Substitutions in an antibody Fv against a Rhizobium PAS domain protein

The target is a PAS domain-containing protein from Rhizobium.

Target sequence: MTDPAFDTLKRLRFPLLLVSNEGLIVFASDAAQRVLLGIEIVSMPISCFVFDWERIRPVRKEPAIVDAEIFGRDGEYLAVKAVVFQLRSGGRWLSGLAIGNVDEPVQALR

Starting Fv, numbered sequentially along each chain: VH: EVQLVQSGAEVKKPGSSVKVSCKASGGTFRFISLSWVRQAPGQGLEWMGVIYYRGGVTNYAQKFQGRVTITADESTSTAYMELSSLRSEDTAVYYCARRAVSDSGSSRIYWGQGTLVTVSS VL: NFMLTQPHSVSESPGKTVTISCTRSSGSIGRLYVQWYQQRPGSAPTTVIYEYSKRPSGVPDRFSGSIDSSSNSASLTISGLKTEDEADYYCQSIDSDKAAMVFGGGTKLTVL

Here is the predicted structure of the unmutated complex.
Amino acid sequence: MTDPAFDTLKRLRFPLLLVSNEGLIVFASDAAQRVLLGIEIVSMPISCFVFDWERIRPVRKEPAIVDAEIFGRDGEYLAVKAVVFQLRSGGRWLSGLAIGNVDEPVQALR
Amino acid sequence: EVQLVQSGAEVKKPGSSVKVSCKASGGTFRFISLSWVRQAPGQGLEWMGVIYYRGGVTNYAQKFQGRVTITADESTSTAYMELSSLRSEDTAVYYCARRAVSDSGSSRIYWGQGTLVTVSS
Amino acid sequence: NFMLTQPHSVSESPGKTVTISCTRSSGSIGRLYVQWYQQRPGSAPTTVIYEYSKRPSGVPDRFSGSIDSSSNSASLTISGLKTEDEADYYCQSIDSDKAAMVFGGGTKLTVL
């Protein structure tokens, strides 16, 4: 992932992940790294951070809003809204995950 | 601060299996992953596979797919690597290499002392 | 899908400075962190540099790491060379597509 557009996306203030068909994180914005582990997370399985990835991963071209459960950097379980989407890059399809509402306490979820 | 202690040297016959252990102690860690890396006599470092502690996911180098199994027992802070169908070219020192987060929030690799496995007739 | 290439050997006198290169064959060296390991004869590797340029506690500040995007390489520099620095040195990065550690071939440092 050396596309110049991804260099720009890395500096975006919201958590963004791109995931290979094998379930490996191939791109993580700086915000995603801060929320999830606080260190480099590229190459790690998405299942380390997202409960039941197969249930929420994008199955259609159109972006969709999903309820996701993530495991955050301090070991806390967070329920979040996320946008899932498909992206073609480097000759392959990738699954996108844009995590919303990470700056707010998740108090309404059980 | 993190200390990794591996099981002792083993001598094995071709066609058998070996299981090497790696026990972590000391320090405060947040577990990330543990890789197994081997080094044949006079050779460089060769990655074999990894286990991630969140979710227990494993990933193996293609060369070892089907022959290697990496497991972990969180209750004893011990990881294992089992290599089956041993051949003479599997003679090597086997290292565990753990990725862990330091108290300062940086991650780095800590190495075990190595386990010599000799495969001979 | 990339290789890390190191010189096979380097030698230098005590007190001098040596630099060991680590060139990445494809994709940017700046994409994922590079670590450096020292391996003395008969011993396990130990980390001397992580995250391109950081030193673990206990590693002398005469060890330093850097990257250069124009040559697509990382470098380990050891100044004030001492005889105990004689060892094999490996660079390492991650292949994100395979979740695999990728090691350079190793560099034997001789201190004469």

Every binding outcome here comes from a prediction of the interface, and the structures too are computed rather than measured.

Round 1 combines VH R99K with VL Y33E/D95Y/S96V. In the starting design, the first parent sequence, VH R99 hydrogen-bonds to the backbone of target E40, VL Y33 lies against E40, VL S96 rests on target S43, and VL D95 has no stable contact. The set is predicted to underperform the parent sequence and is dropped. No reliable pose emerges. A glutamate beside target E40 could be repelled, but no single substitution can be blamed.

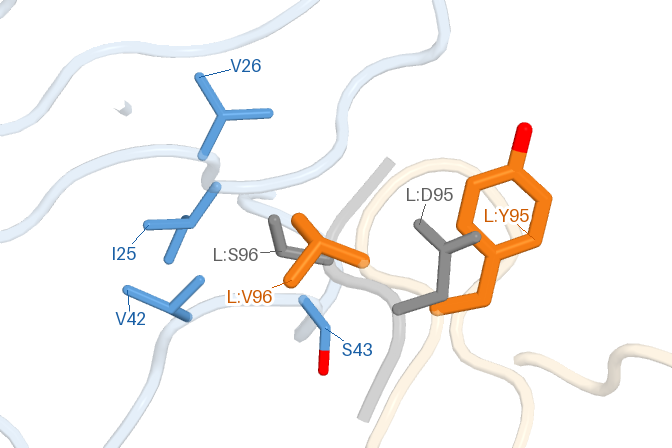
VL D95Y/S96V near target I25, V26, V42 and S43, with old side chains gray, new ones orange and target residues blue. Dashes in these pictures mark polar contacts in a single prediction; the text goes by what most predictions agree on, which may be fewer bonds.

Round 2 tries VH R54W. The arginine lies against target C48, F49 and F71 and hydrogen-bonds to the backbone of F71 and G72. It would seem that the substitution leaves predicted affinity far lower, and the parent sequence stays. The variant cannot be placed with confidence. A rigid indole may fit poorly where a flexible chain reached past hydrophobic residues to the backbone.

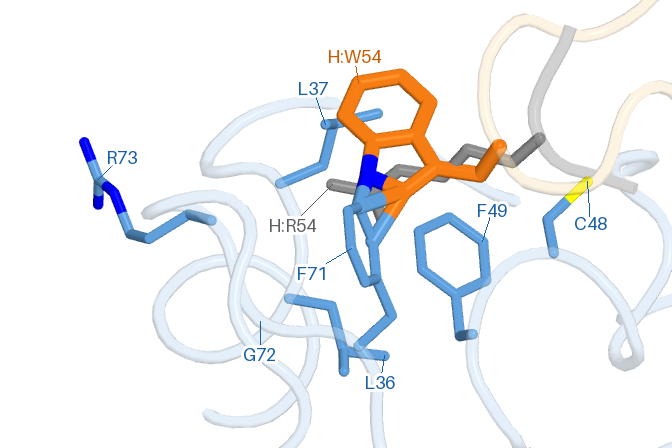
VH R54W with target L36, L37, C48, F49, F71, G72 and R73.

Round 3 makes VL M101W, at a CDR-L3 position with no lasting target contact. The modeled complex suggests that it tightens binding, and it enters the parent sequence. The tryptophan makes no lasting contact either. Elsewhere, VL R31 gains a hydrogen bond to the backbone of target G90 and leans on target R92, VL L32 moves from target V42 to S43, and VH S107 leaves target I39. The benefit is presumably indirect, with the larger side chain adjusting how the loops sit.

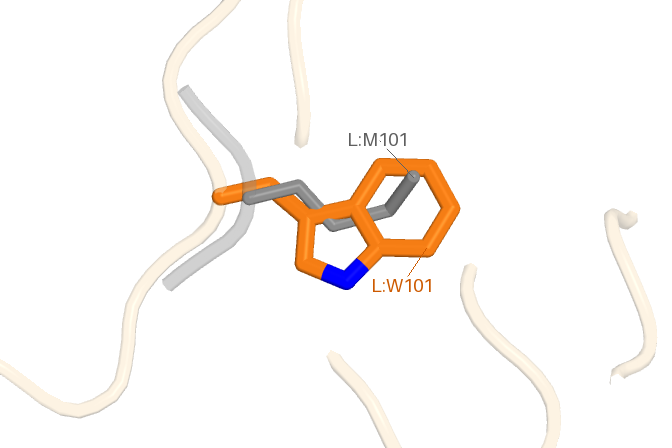
VL M101W, with the old binder laid onto the new pose and no target residue close enough to draw.

Round 4 tests VH R54K. The arginine now bonds to the backbone of target L36, F71 and G72 and touches L37, C48, F49 and F71. In the prediction, this probably impairs binding severely, and it is not kept. Lysine stays against target C48 and F71 but bonds to Y77 instead. The pose shifts, adding contacts at target I39 and S43 while VH R30 and VL R31 lose their bonds to the backbone of target L37 and G90, respectively. Positive charge alone appears insufficient to hold the arrangement.

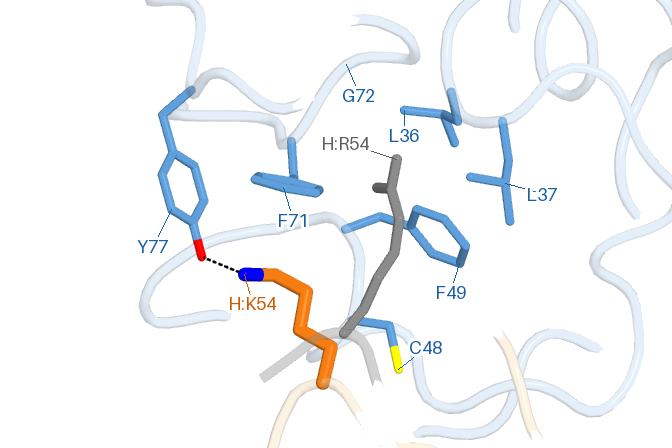
VH R54K with target L36, L37, C48, F49, F71, G72 and Y77.

Round 5 introduces VL D97H, replacing the CDR-L3 aspartate that forms a salt bridge with target R92. The binder bearing it is predicted to stick far worse than the parent sequence, which stands. Histidine only grazes target E22 and R92, and the hydrogen bonds from VL R31 to target G90 and from VL S96 to target S20 disappear. The charge pair likely steadies this whole patch.

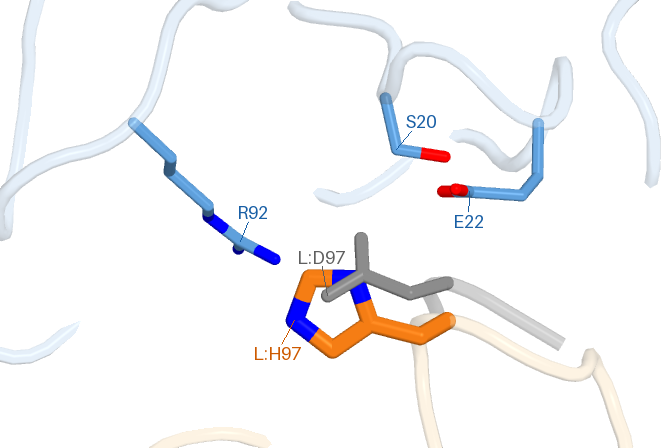
VL D97H with target S20, E22 and R92.

Round 6 joins VH R54S to VL G30D/R31S/D97N. VH R54 holds the site around target F71, the VL G30 and R31 backbones bond to target M1, and VL D97 pairs with target R92. VL R31 also bonds to target G90 and sits against the like-charged R92. Adding this set should make computed binding much weaker, so it is discarded. VH S54 reaches only target C48, VL D30 has no stable contact, and VL S31 brushes target M1. VL N97 hydrogen-bonds to target R92, while VL S96 stops doing so. Lost reach and the lost salt bridge may both contribute.

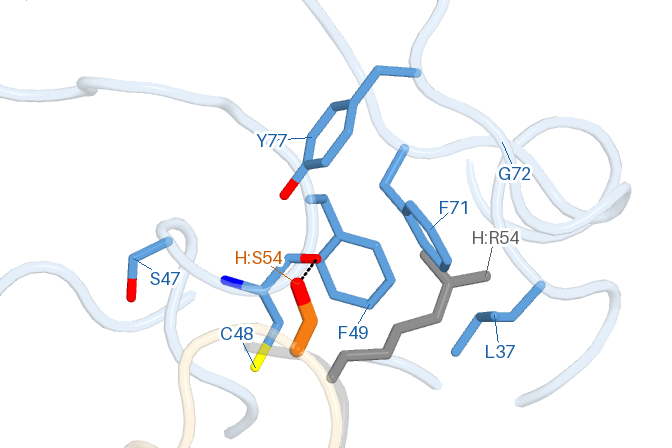
VH R54S with target L37, S47, C48, F49, F71, G72 and Y77.

Round 7 is VL I94S, in CDR-L3, where isoleucine only skims target L24 and S43. Its predicted standing is far below the parent sequence, which is retained. Serine still skims S43, and so small a change in contacts does not explain the drop. The branched side chain may help support the loop.

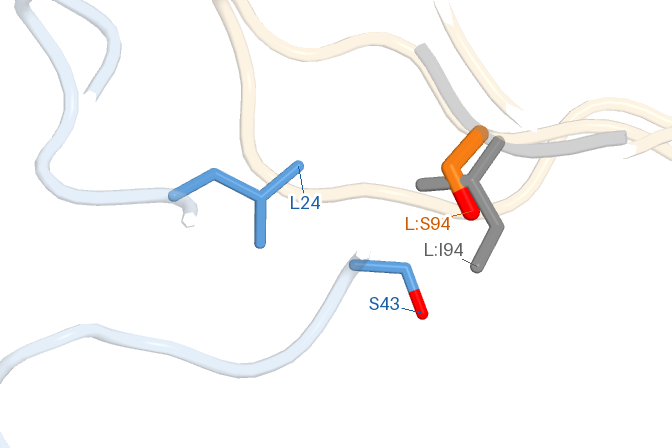
VL I94S with target L24 and S43.

Round 8 makes VL G30I in CDR-L1, where glycine shares a backbone hydrogen bond with target M1. This would seem to leave predicted affinity about where it was, and glycine stays. Isoleucine rests against target T2 instead, perhaps an even trade at an accommodating chain end.

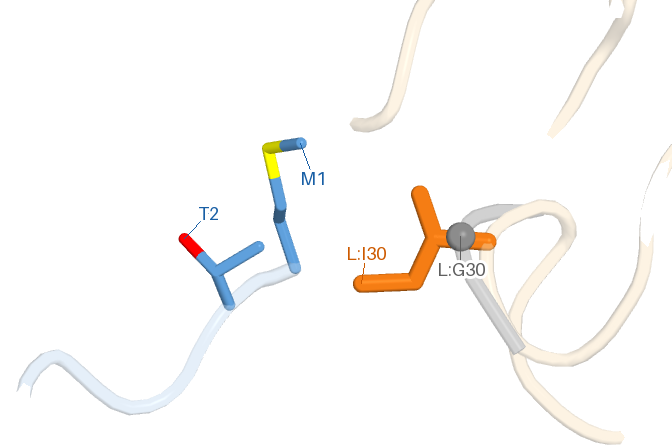
VL G30I with target M1 and T2.

Round 9 tries VH R99I, replacing the CDR-H3 arginine that bonds to the backbone of target E40. The modeled complex suggests looser binding than with the parent sequence, and arginine remains. Isoleucine makes no persistent contact, likely because it is short and has no side-chain donor to offer that loop.

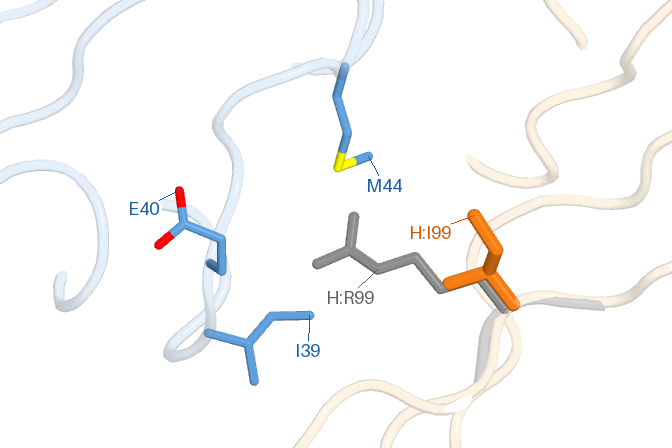
VH R99I with target I39, E40 and M44.

Round 10 tests VL S96R. The serine bonds to target S20 through its backbone, touches target L24 and hydrogen-bonds to target R92. The substitution probably impairs binding greatly, by the prediction, and is dropped. There is no trustworthy pose to inspect, but a long cation could crowd this spot and repel R92.

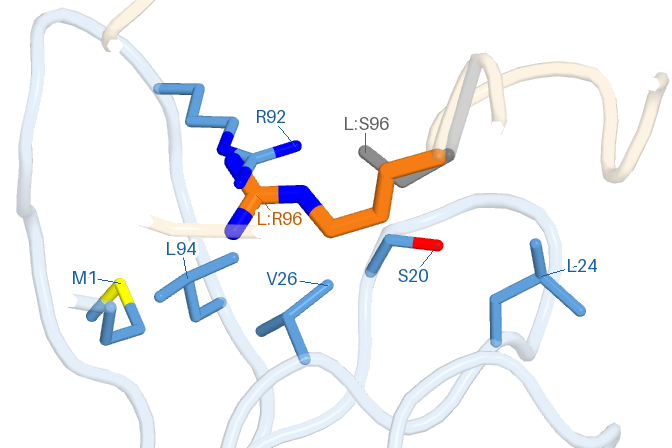
VL S96R laid onto the earlier design's pose, with target M1, S20, L24, V26, R92 and L94.

Round 11 introduces VH L34D in CDR-H1, where leucine has no regular contact with the target. The binder bearing it is expected to stick better than the parent sequence and replaces it. Aspartate has no regular contact either, so the contacts do not explain the gain. An effect on loop positioning is possible.

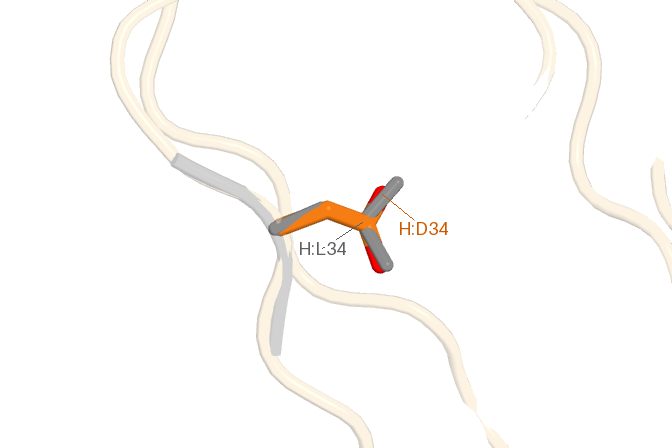
VH L34D, with no target residue close enough to draw.

Round 12 applies VH R54K to this new parent sequence, whose arginine bonds to the backbone of target L36, F71, G72 and R73 and lies on C48 and F49. The substitution should make modeled binding much weaker, and it is left out. As in round 4, lysine touches target C48 and F71 and bonds to Y77 in a shifted pose. VH R30 loses its bond to target L37, VH V57 leaves target C48, and VH I32 slides from target I39 to L37. Contacts gained elsewhere apparently do not compensate.

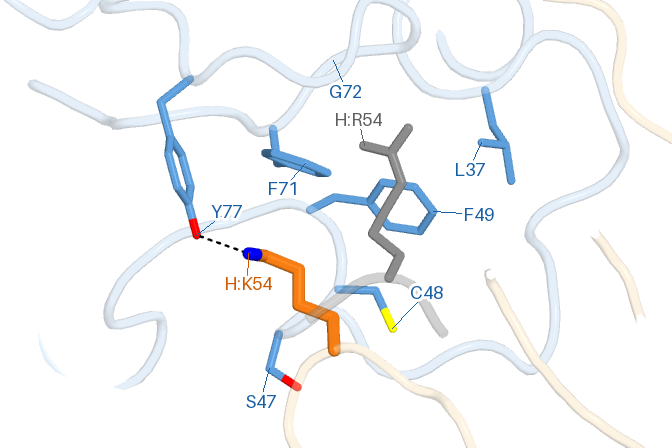
VH R54K with target L37, S47, C48, F49, F71, G72 and Y77.

Round 13 is VL I94T, at the isoleucine that lightly touches target L24 and S43. In predicted standing it roughly matches the parent sequence, and it is not adopted. Threonine keeps both light contacts, while VL G30 and R31 gain backbone bonds to target T2 and M1, respectively. Set beside serine in round 7, this suggests that the beta branching shared by threonine and isoleucine matters here.

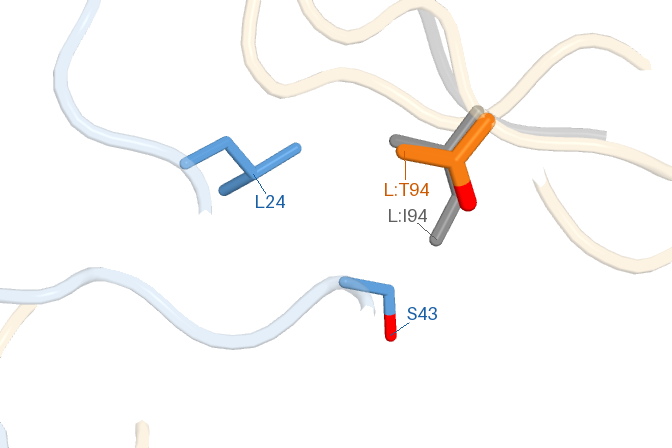
VL I94T with target L24 and S43.

Round 14 combines VH R30N/Y52F/R54P with VL G30D. VH R30 bonds to the backbone of target L37, VH Y52 covers target M44, P45 and C48, VH R54 holds the backbone around target G72, and VL G30 grazes target M1. The set would seem to leave predicted affinity lower and is not carried forward. VH F52 keeps the tyrosine's packing, and VL D30 gains a backbone bond to target M1 and touches T2. VH N30 loses contact, however, and VH P54 only brushes target L37, M44 and C48. Losing the arginines' hydrogen bonds is a plausible cause, though neither change is isolated.

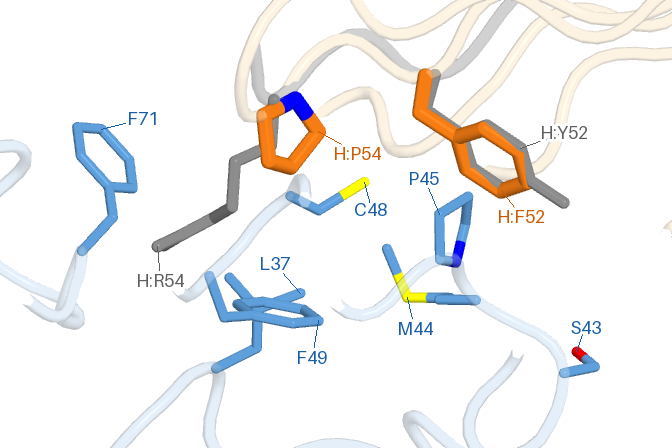
VH Y52F/R54P with target L37, S43, M44, P45, C48, F49 and F71.

Round 15 combines VH R54K/R108Y/I109L with VL R31S. VH R54 has the contacts it had in round 12, and VH R108 and I109, in CDR-H3, have no stable ones. VL R31 bonds to target G90 and presses against the positive target R92. The modeled complex suggests that the set tightens binding, and it becomes the parent sequence. VH K54 now lies on target C48, F49 and F71 and bonds to the G72 backbone, much as arginine did. VH Y108 and L109 make no stable contact, and VL S31 shares a backbone bond with target M1. Since lysine alone fared badly, its companions probably make the difference, perhaps by easing repulsion at R92 or reshaping CDR-H3, but their shares cannot be separated.

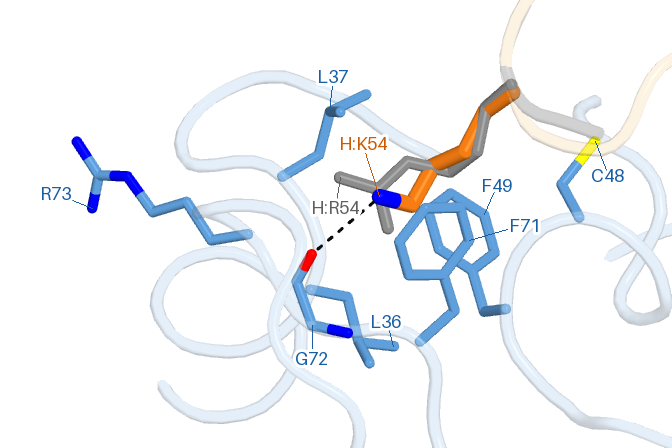
VH R54K with target L36, L37, C48, F49, F71, G72 and R73.

Round 16 makes VL A99I in CDR-L3, where alanine rests on target L24. It probably makes no real difference to predicted binding, and alanine stays. Isoleucine reaches target E22 as well as L24, and VL S96 also meets L24. This spot seems to tolerate extra bulk without rewarding it.

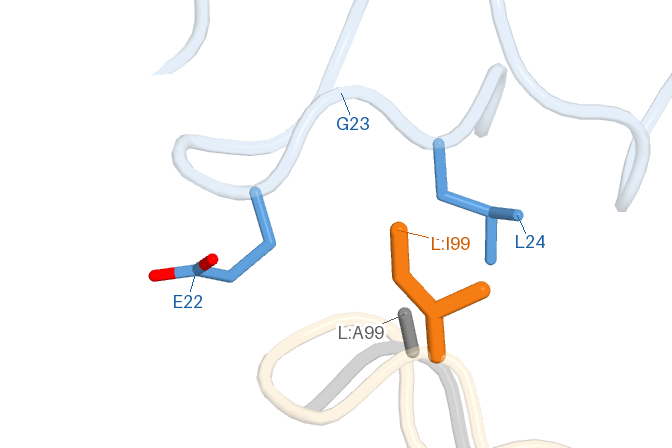
VL A99I with target E22, G23 and L24.

Round 17 tries VH R99L, at the arginine still bonded to the backbone of target E40. The binder bearing it is predicted to stick worse than the parent sequence, which is kept. Leucine, like isoleucine in round 9, finds no lasting contact, supporting the inference that this position needs a long hydrogen-bond donor.

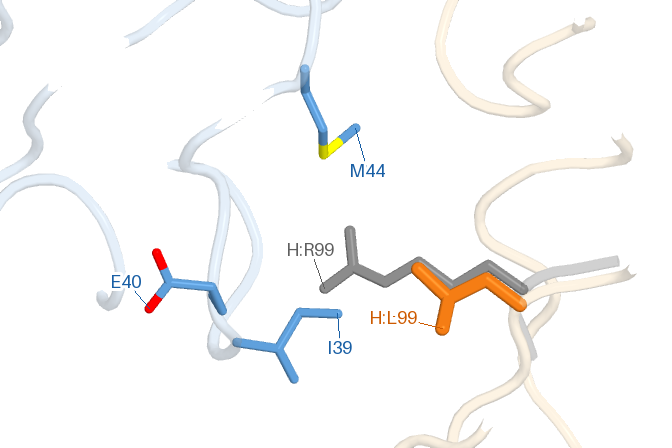
VH R99L with target I39, E40 and M44.

The best design overall comes from round 15 and carries VH L34D/R54K/R108Y/I109L with VL R31S/M101W. It is predicted to bind far better than the start, with a confidently modeled interface.

Final sequence: VH: EVQLVQSGAEVKKPGSSVKVSCKASGGTFRFISDSWVRQAPGQGLEWMGVIYYKGGVTNYAQKFQGRVTITADESTSTAYMELSSLRSEDTAVYYCARRAVSDSGSSYLYWGQGTLVTVSS VL: NFMLTQPHSVSESPGKTVTISCTRSSGSIGSLYVQWYQQRPGSAPTTVIYEYSKRPSGVPDRFSGSIDSSSNSASLTISGLKTEDEADYYCQSIDSDKAAWVFGGGTKLTVL

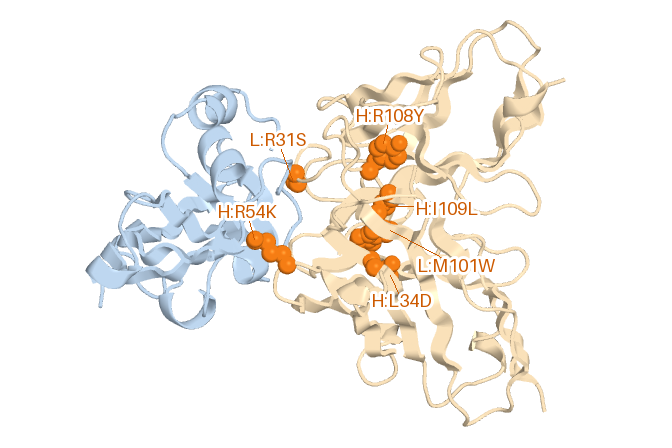
The whole final complex, with the target pale blue, the binder pale orange and side chains that differ from the start as orange spheres.

The predictions favor a binder that reaches this target's backbone with long hydrogen-bond donors. VH 54 does best lying across target C48 and F49 while bonding near G72. Arginine does this in several backgrounds, whereas lysine does so only alongside the other round 15 substitutions. Arginine is favored at VH 99, facing target E40, and VH R30 makes a similar bond to target L37. Between these anchors, VH I32, Y52, V57 and V101 cover the hydrophobic surface of target I39, M44, P45 and C48, though none is tested alone.

In VL, the predictions favor aspartate at 97 to pair with target R92, a small serine at 96 and a beta-branched residue at 94. VL 30 and 99 accept isoleucine without benefit, while VL W101 and VH D34 help without stable target contacts. The changes to avoid, by these predictions, are tryptophan or an unaccompanied lysine at VH 54, aliphatic residues at VH 99, serine at VL 94, arginine at VL 96 and loss of the negative charge at VL 97.